User: How does this starting minibinder sit on its target, a thioredoxin from Bacteroidota?

Target sequence: MNSFETHIKGDKPVIVDFFAEWCGPCKMMPPILKEVKDKVGEKATVLKMDIDKNPAYARRYGVQSVPTLMIFRNGQVVWRTSGVTPAREIIRQLDQL

Starting design: DVTIEDIERALRKAQKYLARGDKRKARFYAERLRRLIYQFIRENGELDADDEPSGDVMRIFVALLRILADLDDDDEDDVDYEIVD

Computed backbone of the complex, before any changes:
């Protein structure tokens, strides 16, 4: 089991931003993700995954556009959204877990 | 200049050889397709793609990812991700 799978199979929520280098809107997500991490601290793990470098994972989770954000908990996708998503919405979703 | 037709031609070749079981040629054309997509993006000013990628470019890129996933037999040893501190 690789380290990515160790993260997503844990009880602590994991936010994953699926992106690509060619994706203009994706460039808006890094500061948003940093704001989320600053606000939630150790309550959640925040990761980024380049779909061009991870085609098997892009296929596994059905990523068909970027940016796509997913929240994992206990190995399951508990929420997903496509498009640039503001920090307060991501935090709201985390609070509803 | 790279055109959508150039990109679509490379995609068709990659799919053709993948269907034939010729993994070496399928990989060759998949890598060519990747280079053509990136060159097309550079040439067409994707710096101003503010809200959404072109539907054609996105569709073809997703098709490329499926081809690459099939060629790699779900090799998960090389998972690449970044932690946001």
């Amino acid at each position: 089991m690789n380290s990515f799978e160790t993260h997503i199979k844990g009880d602590k929520p994991v936010i994953v931003d699926f992106f690509a280098e060619w994706c203009g809107p994706c460039k808006m997500m890094p500061p948003i993700l940093k704001e989320v991490k600053d606000k939630v601290g150790e309550k959640a793990t925040v990761l980024k995954m380049d779909i061009d470098k991870n085609p098997a994972y892009a296929r596994r989770y059905g990523v068909q556009s970027v940016p796509t954000l997913m929240i994992f908990r206990n190995g399951q996708v508990v929420w997903r959204t496509s498009g640039v998503t503001p920090a307060r919405e991501i935090i709201r979703q985390l609070d509803q877990l | 200049d790279v055109t959508i037709e150039d990109i679509e031609r490379a995609l068709r070749k990659a799919q053709k050889y993948l269907a034939r079981g010729d993994k070496r040629k399928a990989r060759f054309y998949a890598e060519r397709l990747r280079r053509l997509i990136y060159q097309f993006i550079r040439e067409n000013g994707e710096l101003d793609a503010d809200d959404e990628p072109s539907g054609d470019v996105m569709r073809i890129f997703v098709a490329l990812l499926r081809i690459l996933a099939d060629l790699d037999d779900d090799d998960e040893d090389d998972v690449d991700y970044e932690i946001v501190d």

Reply: The binder's second and third helices gather around target W22, which touches binder Y38, I41, P53, M58 and F61. From helix 2, R34 and Y38 also make polar contacts with target D52, while helix 3 continues across target I51, P55 and R59. A loop then runs past the target's N-terminus and ends in a short strand paired with the backbone of target V46 and K48.

All structures and outcomes here are a structural model's predictions, plausible but unconfirmed by measurement. Each candidate is compared with the parent, the best design up to that point.

User: What does V79A do in the binder's late loop?

Reply: It makes no real difference in silico, so the parent stays. Valine lies against target N2, F4 and Y57. Alanine gives up N2 but keeps both aromatic partners, which suggests a small side chain is enough here. Elsewhere, binder L47 gains a backbone hydrogen bond to target W22.

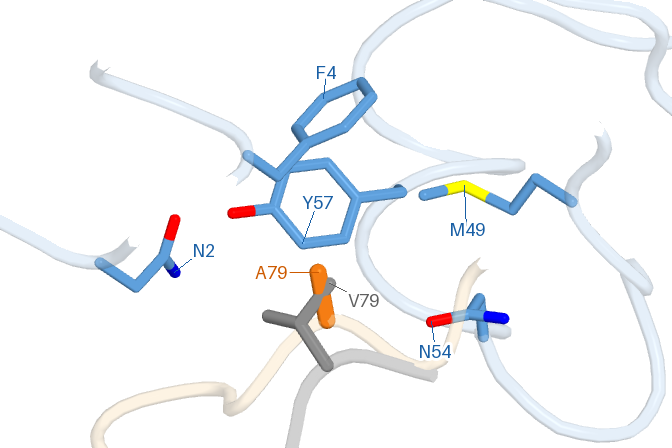
V79A beside target N2, F4, M49, N54 and Y57, with the old side chain gray, the new one orange and target residues blue. In every panel, a dashed line is a polar contact in that particular model; the text follows the consensus of the predictions, so the two can differ.

User: How about R34I, in helix 2?

Reply: That is a large predicted loss. The arginine forms a salt bridge with target D52, and the candidate has no reliable placement on the target. Isoleucine cannot pair with a carboxylate, so losing the charge is a likely cause.

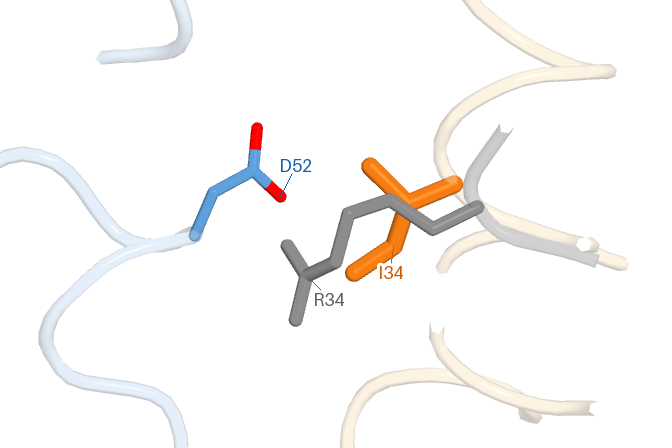
The R34I edit with target D52.

User: And R34N/M58S, across both helices?

Reply: This candidate is far less likely to bind, by the model, and its position is uncertain. Asparagine is neutral and shorter than the arginine that reaches target D52. Serine offers little of the surface that methionine lays against target W22, S65 and V66. Either edit could be responsible.

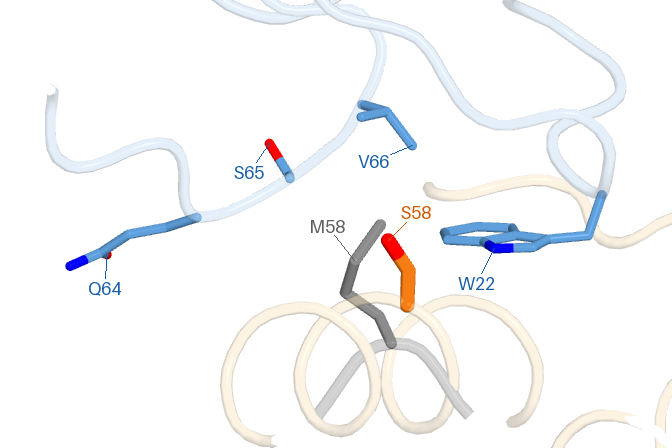
M58S near target W22, Q64, S65 and V66.

User: What happens with D80N, back in the late loop?

Reply: Predicted binding is about unchanged, and the edit is not kept. Asparagine loses the salt bridge to target K53 but still rests against that lysine and keeps the backbone hydrogen bond to target N54. The charge seems dispensable.

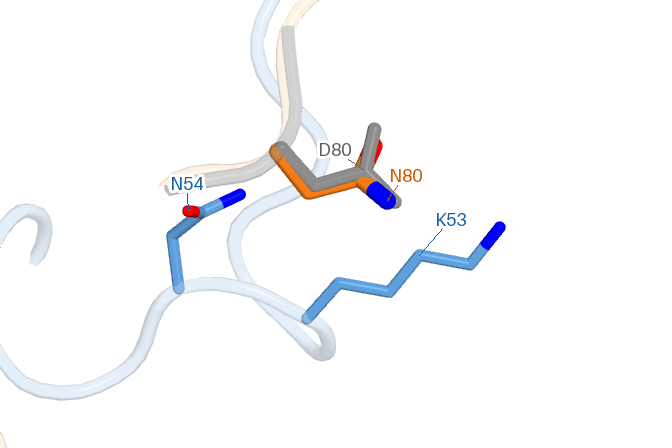
D80N alongside target K53 and N54.

User: How does V62S fare in helix 3?

Reply: It underperforms in silico. Valine sits against target Q64, whereas the serine version cannot be placed with confidence. Serine has less nonpolar surface and is not especially favorable in helices, and either property might matter.

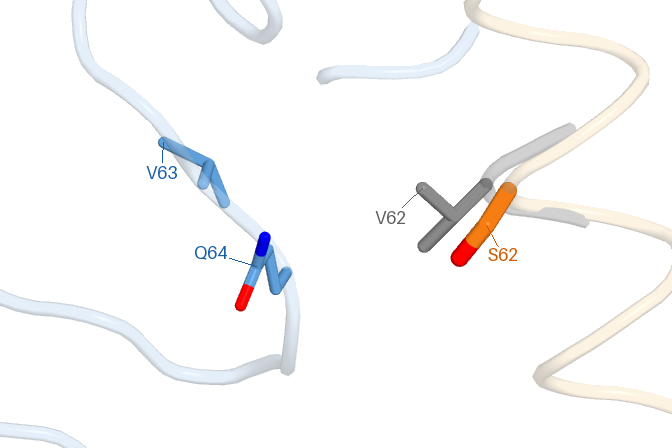
Binder edit V62S next to target V63 and Q64.

User: What about L65Q/L68A, further along that helix?

Reply: The pair is predicted to diminish binding, and no dependable complex emerges. Both leucines cover target P55, and L65 also touches target I51. A polar glutamine and a small alanine probably cover this nonpolar patch less well, though their effects cannot be separated.

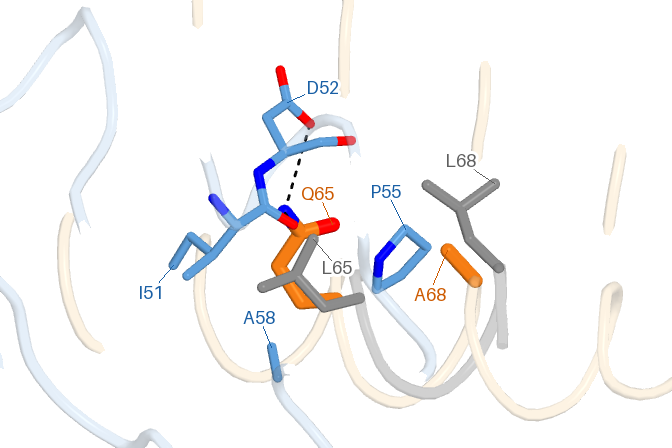
L65Q/L68A with target I51, D52, P55 and A58.

User: What does F61L do, in the same helix?

Reply: By the model, it makes the design much less likely to bind. The phenylalanine spans target W22, I51 and D52, and with leucine the docking becomes uncertain. Since both are hydrophobic, the ring's size and flat shape appear to count.

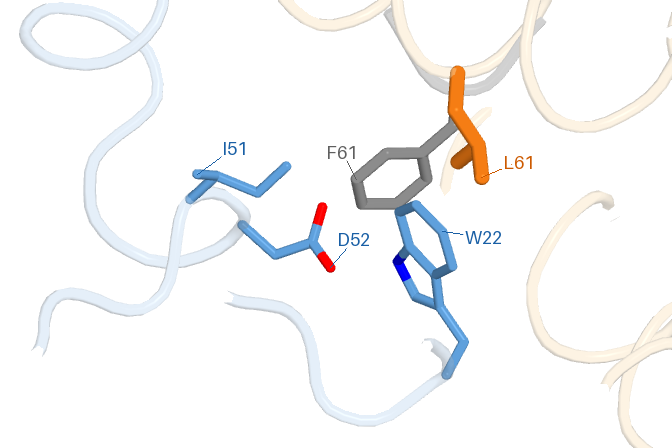
F61L among target W22, I51 and D52.

User: And L65K?

Reply: A large predicted loss follows, with no trustworthy arrangement of the two chains. Lysine brings a charge to where leucine meets target I51 and P55, and shielding that charge from water would probably be costly.

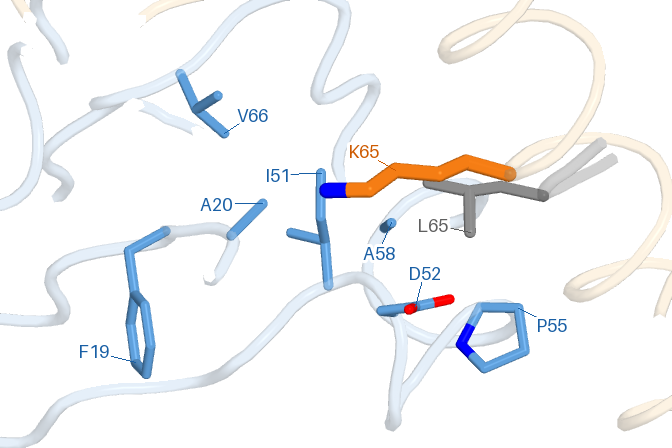
L65K laid onto the parent's pose, with target F19, A20, I51, D52, P55, A58 and V66.

User: What about L65F at that position?

Reply: It underperforms badly in silico and has no well-defined placement. Phenylalanine is nonpolar, like the leucine on target I51 and P55, so hydrophobicity alone seems insufficient. The contacts do not show why it fares so poorly.

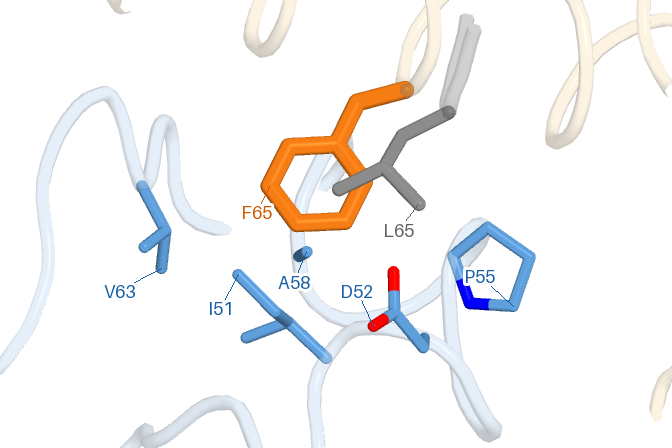
L65F near target I51, D52, P55, A58 and V63.

User: How does E46D/M58H do, with one edit in the loop after helix 2 and one in helix 3?

Reply: It is predicted to boost binding and becomes the parent. Where glutamate only grazes target W22, the shorter aspartate settles against it and forms a salt bridge with target K27. Histidine keeps methionine's contacts with target W22, S65 and V66 and adds a hydrogen bond to the V66 backbone.

Nearby, binder L47 makes backbone hydrogen bonds with target W22 and G24, and binder D48 meets target P25. Meanwhile, binder R34 and Y38 let go of target D52, and Y38 also leaves W22. The new contacts plausibly outweigh the lost ones, but neither edit can be credited alone.

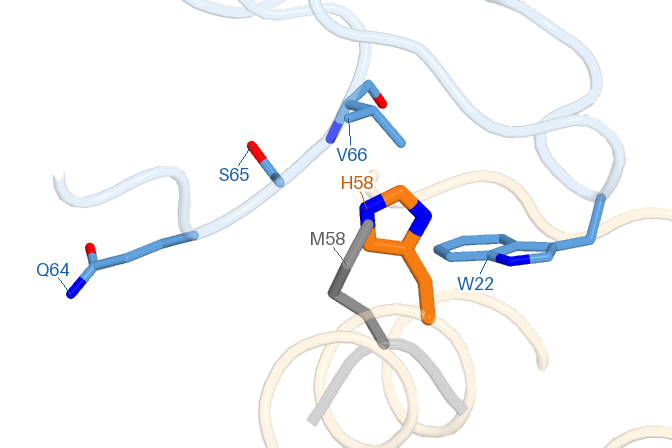
M58H with target W22, Q64, S65 and V66.

User: What comes of I41A/E82D, in helix 2 and the terminal strand?

Reply: The result is a steep predicted loss, without a credible docked structure. In the parent, I41 touches target W22, while E82 pairs with target K48 through both backbone and salt bridge. Alanine removes nonpolar bulk, and aspartate has less reach and suits strands poorly. The damage could come from either or both.

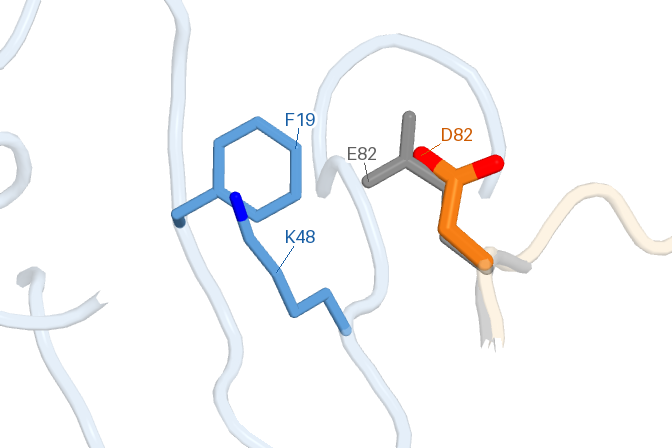
E82D beside target F19 and K48.

User: And F28R, in helix 2?

Reply: The candidate is about as likely to bind as the parent, by the model, so it is set aside. Neither side chain makes a lasting contact with the target, which may be why such a different chemistry is tolerated.

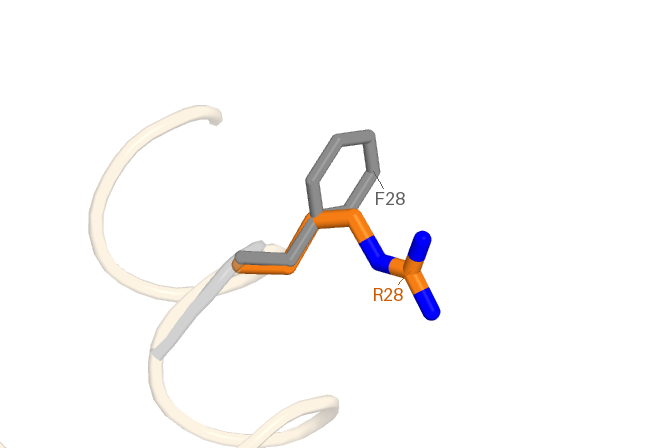
F28R, with no target residue close enough to draw.

User: What does D46V do in the loop after helix 2?

Reply: It is predicted to diminish binding sharply, leaving the binder's position in doubt. Aspartate touches target W22 and pairs with target K27. Valine cannot make that salt bridge, and its branching may also disfavor the loop's shape. Aspartate thus seems valuable here, although this does not isolate its share of the earlier gain.

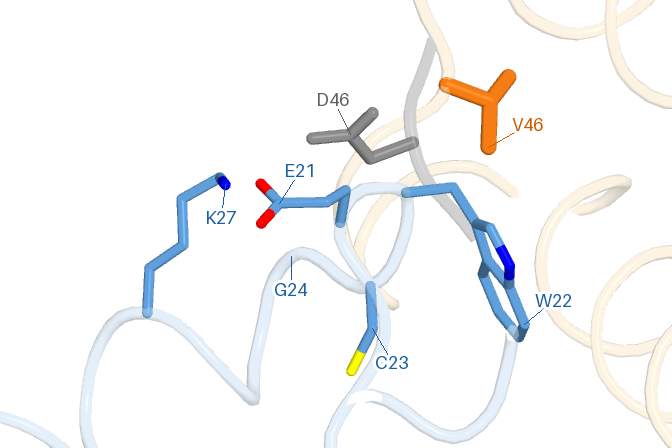
Binder edit D46V with target E21, W22, C23, G24 and K27.

User: How about R66Y, in helix 3?

Reply: It outperforms the parent in silico and is carried forward. Arginine lies against target R59, a like charge. Tyrosine keeps that contact, extends it to target A58, and hydrogen bonds to the backbone of target A58 and V63. A neutral ring with a polar tip plausibly suits this mix of side chains and accessible backbone.

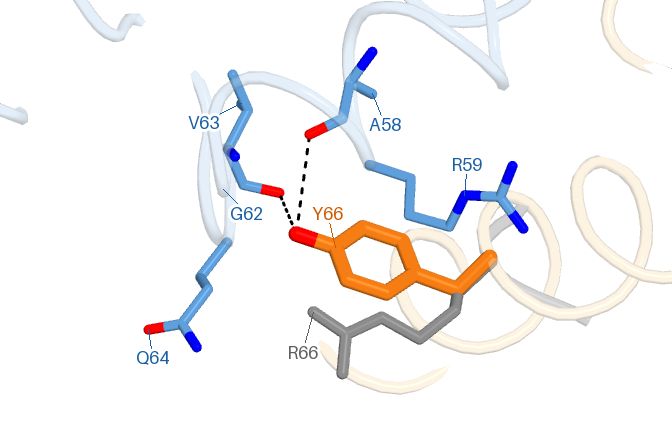
R66Y near target A58, R59, G62, V63 and Q64.

User: And Y66L at the same position?

Reply: That is a predicted loss, so tyrosine stays. Leucine touches only target R59, giving up A58 and the hydrogen bonds, and binder F61 loses contact with target D52. Leucine is also neutral, so tyrosine's advantage probably involves its reach and hydroxyl, beyond simply removing a charge.

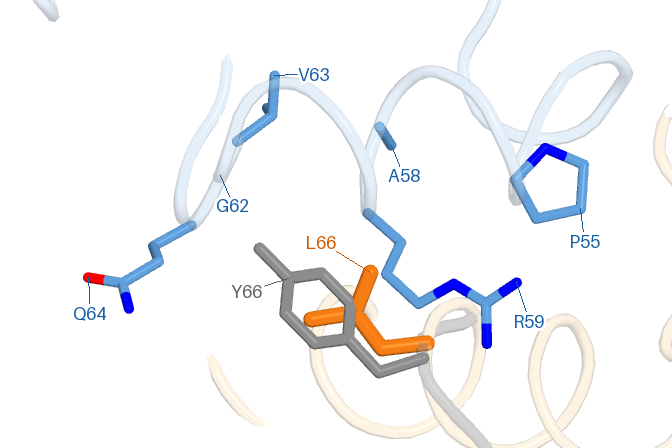
Y66L with target P55, A58, R59, G62, V63 and Q64.

User: What happens with L65Y, one residue earlier?

Reply: It is roughly level with the parent in silico, and leucine remains. Tyrosine keeps the contacts with target I51, D52 and P55, reaches target W22, and hydrogen bonds to W22 and D52. Possibly offsetting this, binder F61 loses target D52 and binder A69 loses target P55. The hydroxyl may explain why this ring is tolerated when phenylalanine is not, but the two candidates have different parents.

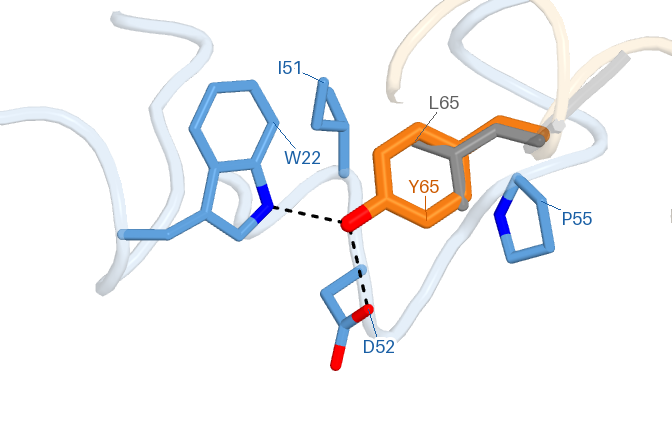
L65Y among target W22, I51, D52 and P55.

User: What does E76L do, in the loop after helix 3?

Reply: It brings a predicted gain and is adopted. Leucine keeps the backbone hydrogen bond to target N2 and trades glutamate's salt bridge with target R60 for close contact with target A56, Y57 and R60. Covering this partly nonpolar surface seems worth more than the charge pair. Binder A69 also gains target A56 and binder D74 gains target R59, while binder D80 loses its salt bridge with target K53.

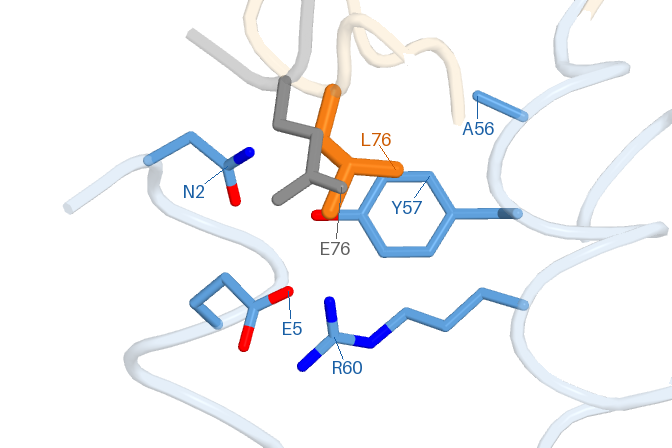
E76L beside target N2, E5, A56, Y57 and R60.

User: Which design comes out best overall?

Reply: The one carrying E46D/M58H/R66Y/E76L. It is far more likely to bind than the starting design, by the model, and its interface is confidently predicted. Binder R34 and Y38 again engage target D52, and Y66 keeps its hydrogen bond to the backbone of target V63.

Final design: DVTIEDIERALRKAQKYLARGDKRKARFYAERLRRLIYQFIRENGDLDADDEPSGDVHRIFVALLYILADLDDDDLDDVDYEIVD

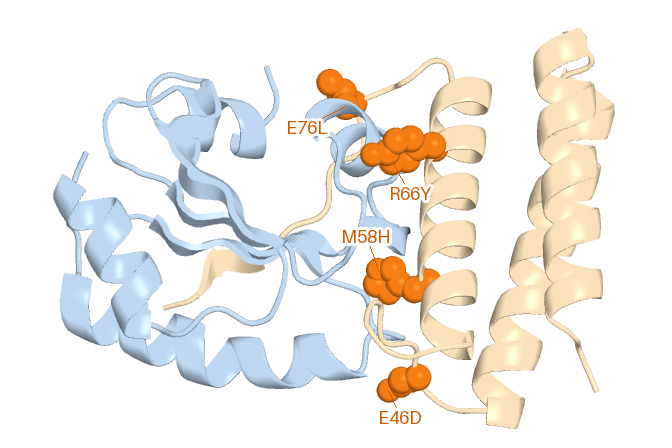
The whole final complex, with the target pale blue, the binder pale orange and the side chains that differ from the start as orange spheres.

User: So what does this target want from a binder?

Reply: The predictions favor enclosing target W22, with an aromatic ring at binder position 61 and an aspartate at 46 that also pairs with target K27. Binder I41 and H58 add to that enclosure, though their evidence comes from paired edits. Arginine is favored at binder position 34, facing target D52.

Along binder helix 3, the model prefers valine at 62 against target Q64, leucine or tyrosine at 65 over target I51 and P55, and tyrosine at 66 to reach the target's backbone. Beyond the helix, it favors leucine at 76 against target A56, Y57 and R60. The terminal strand's pairing with target V46 and K48 is present in both the starting and final designs.

The predictions argue against isoleucine at binder position 34, valine at 46, leucine at 61 or 66, serine at 62, and lysine or phenylalanine at 65. Positions 28, 79 and 80 tolerate the edits tried. Salt bridges need judging individually: those at 34 and 46 appear important, while those at 76 and 80 appear expendable.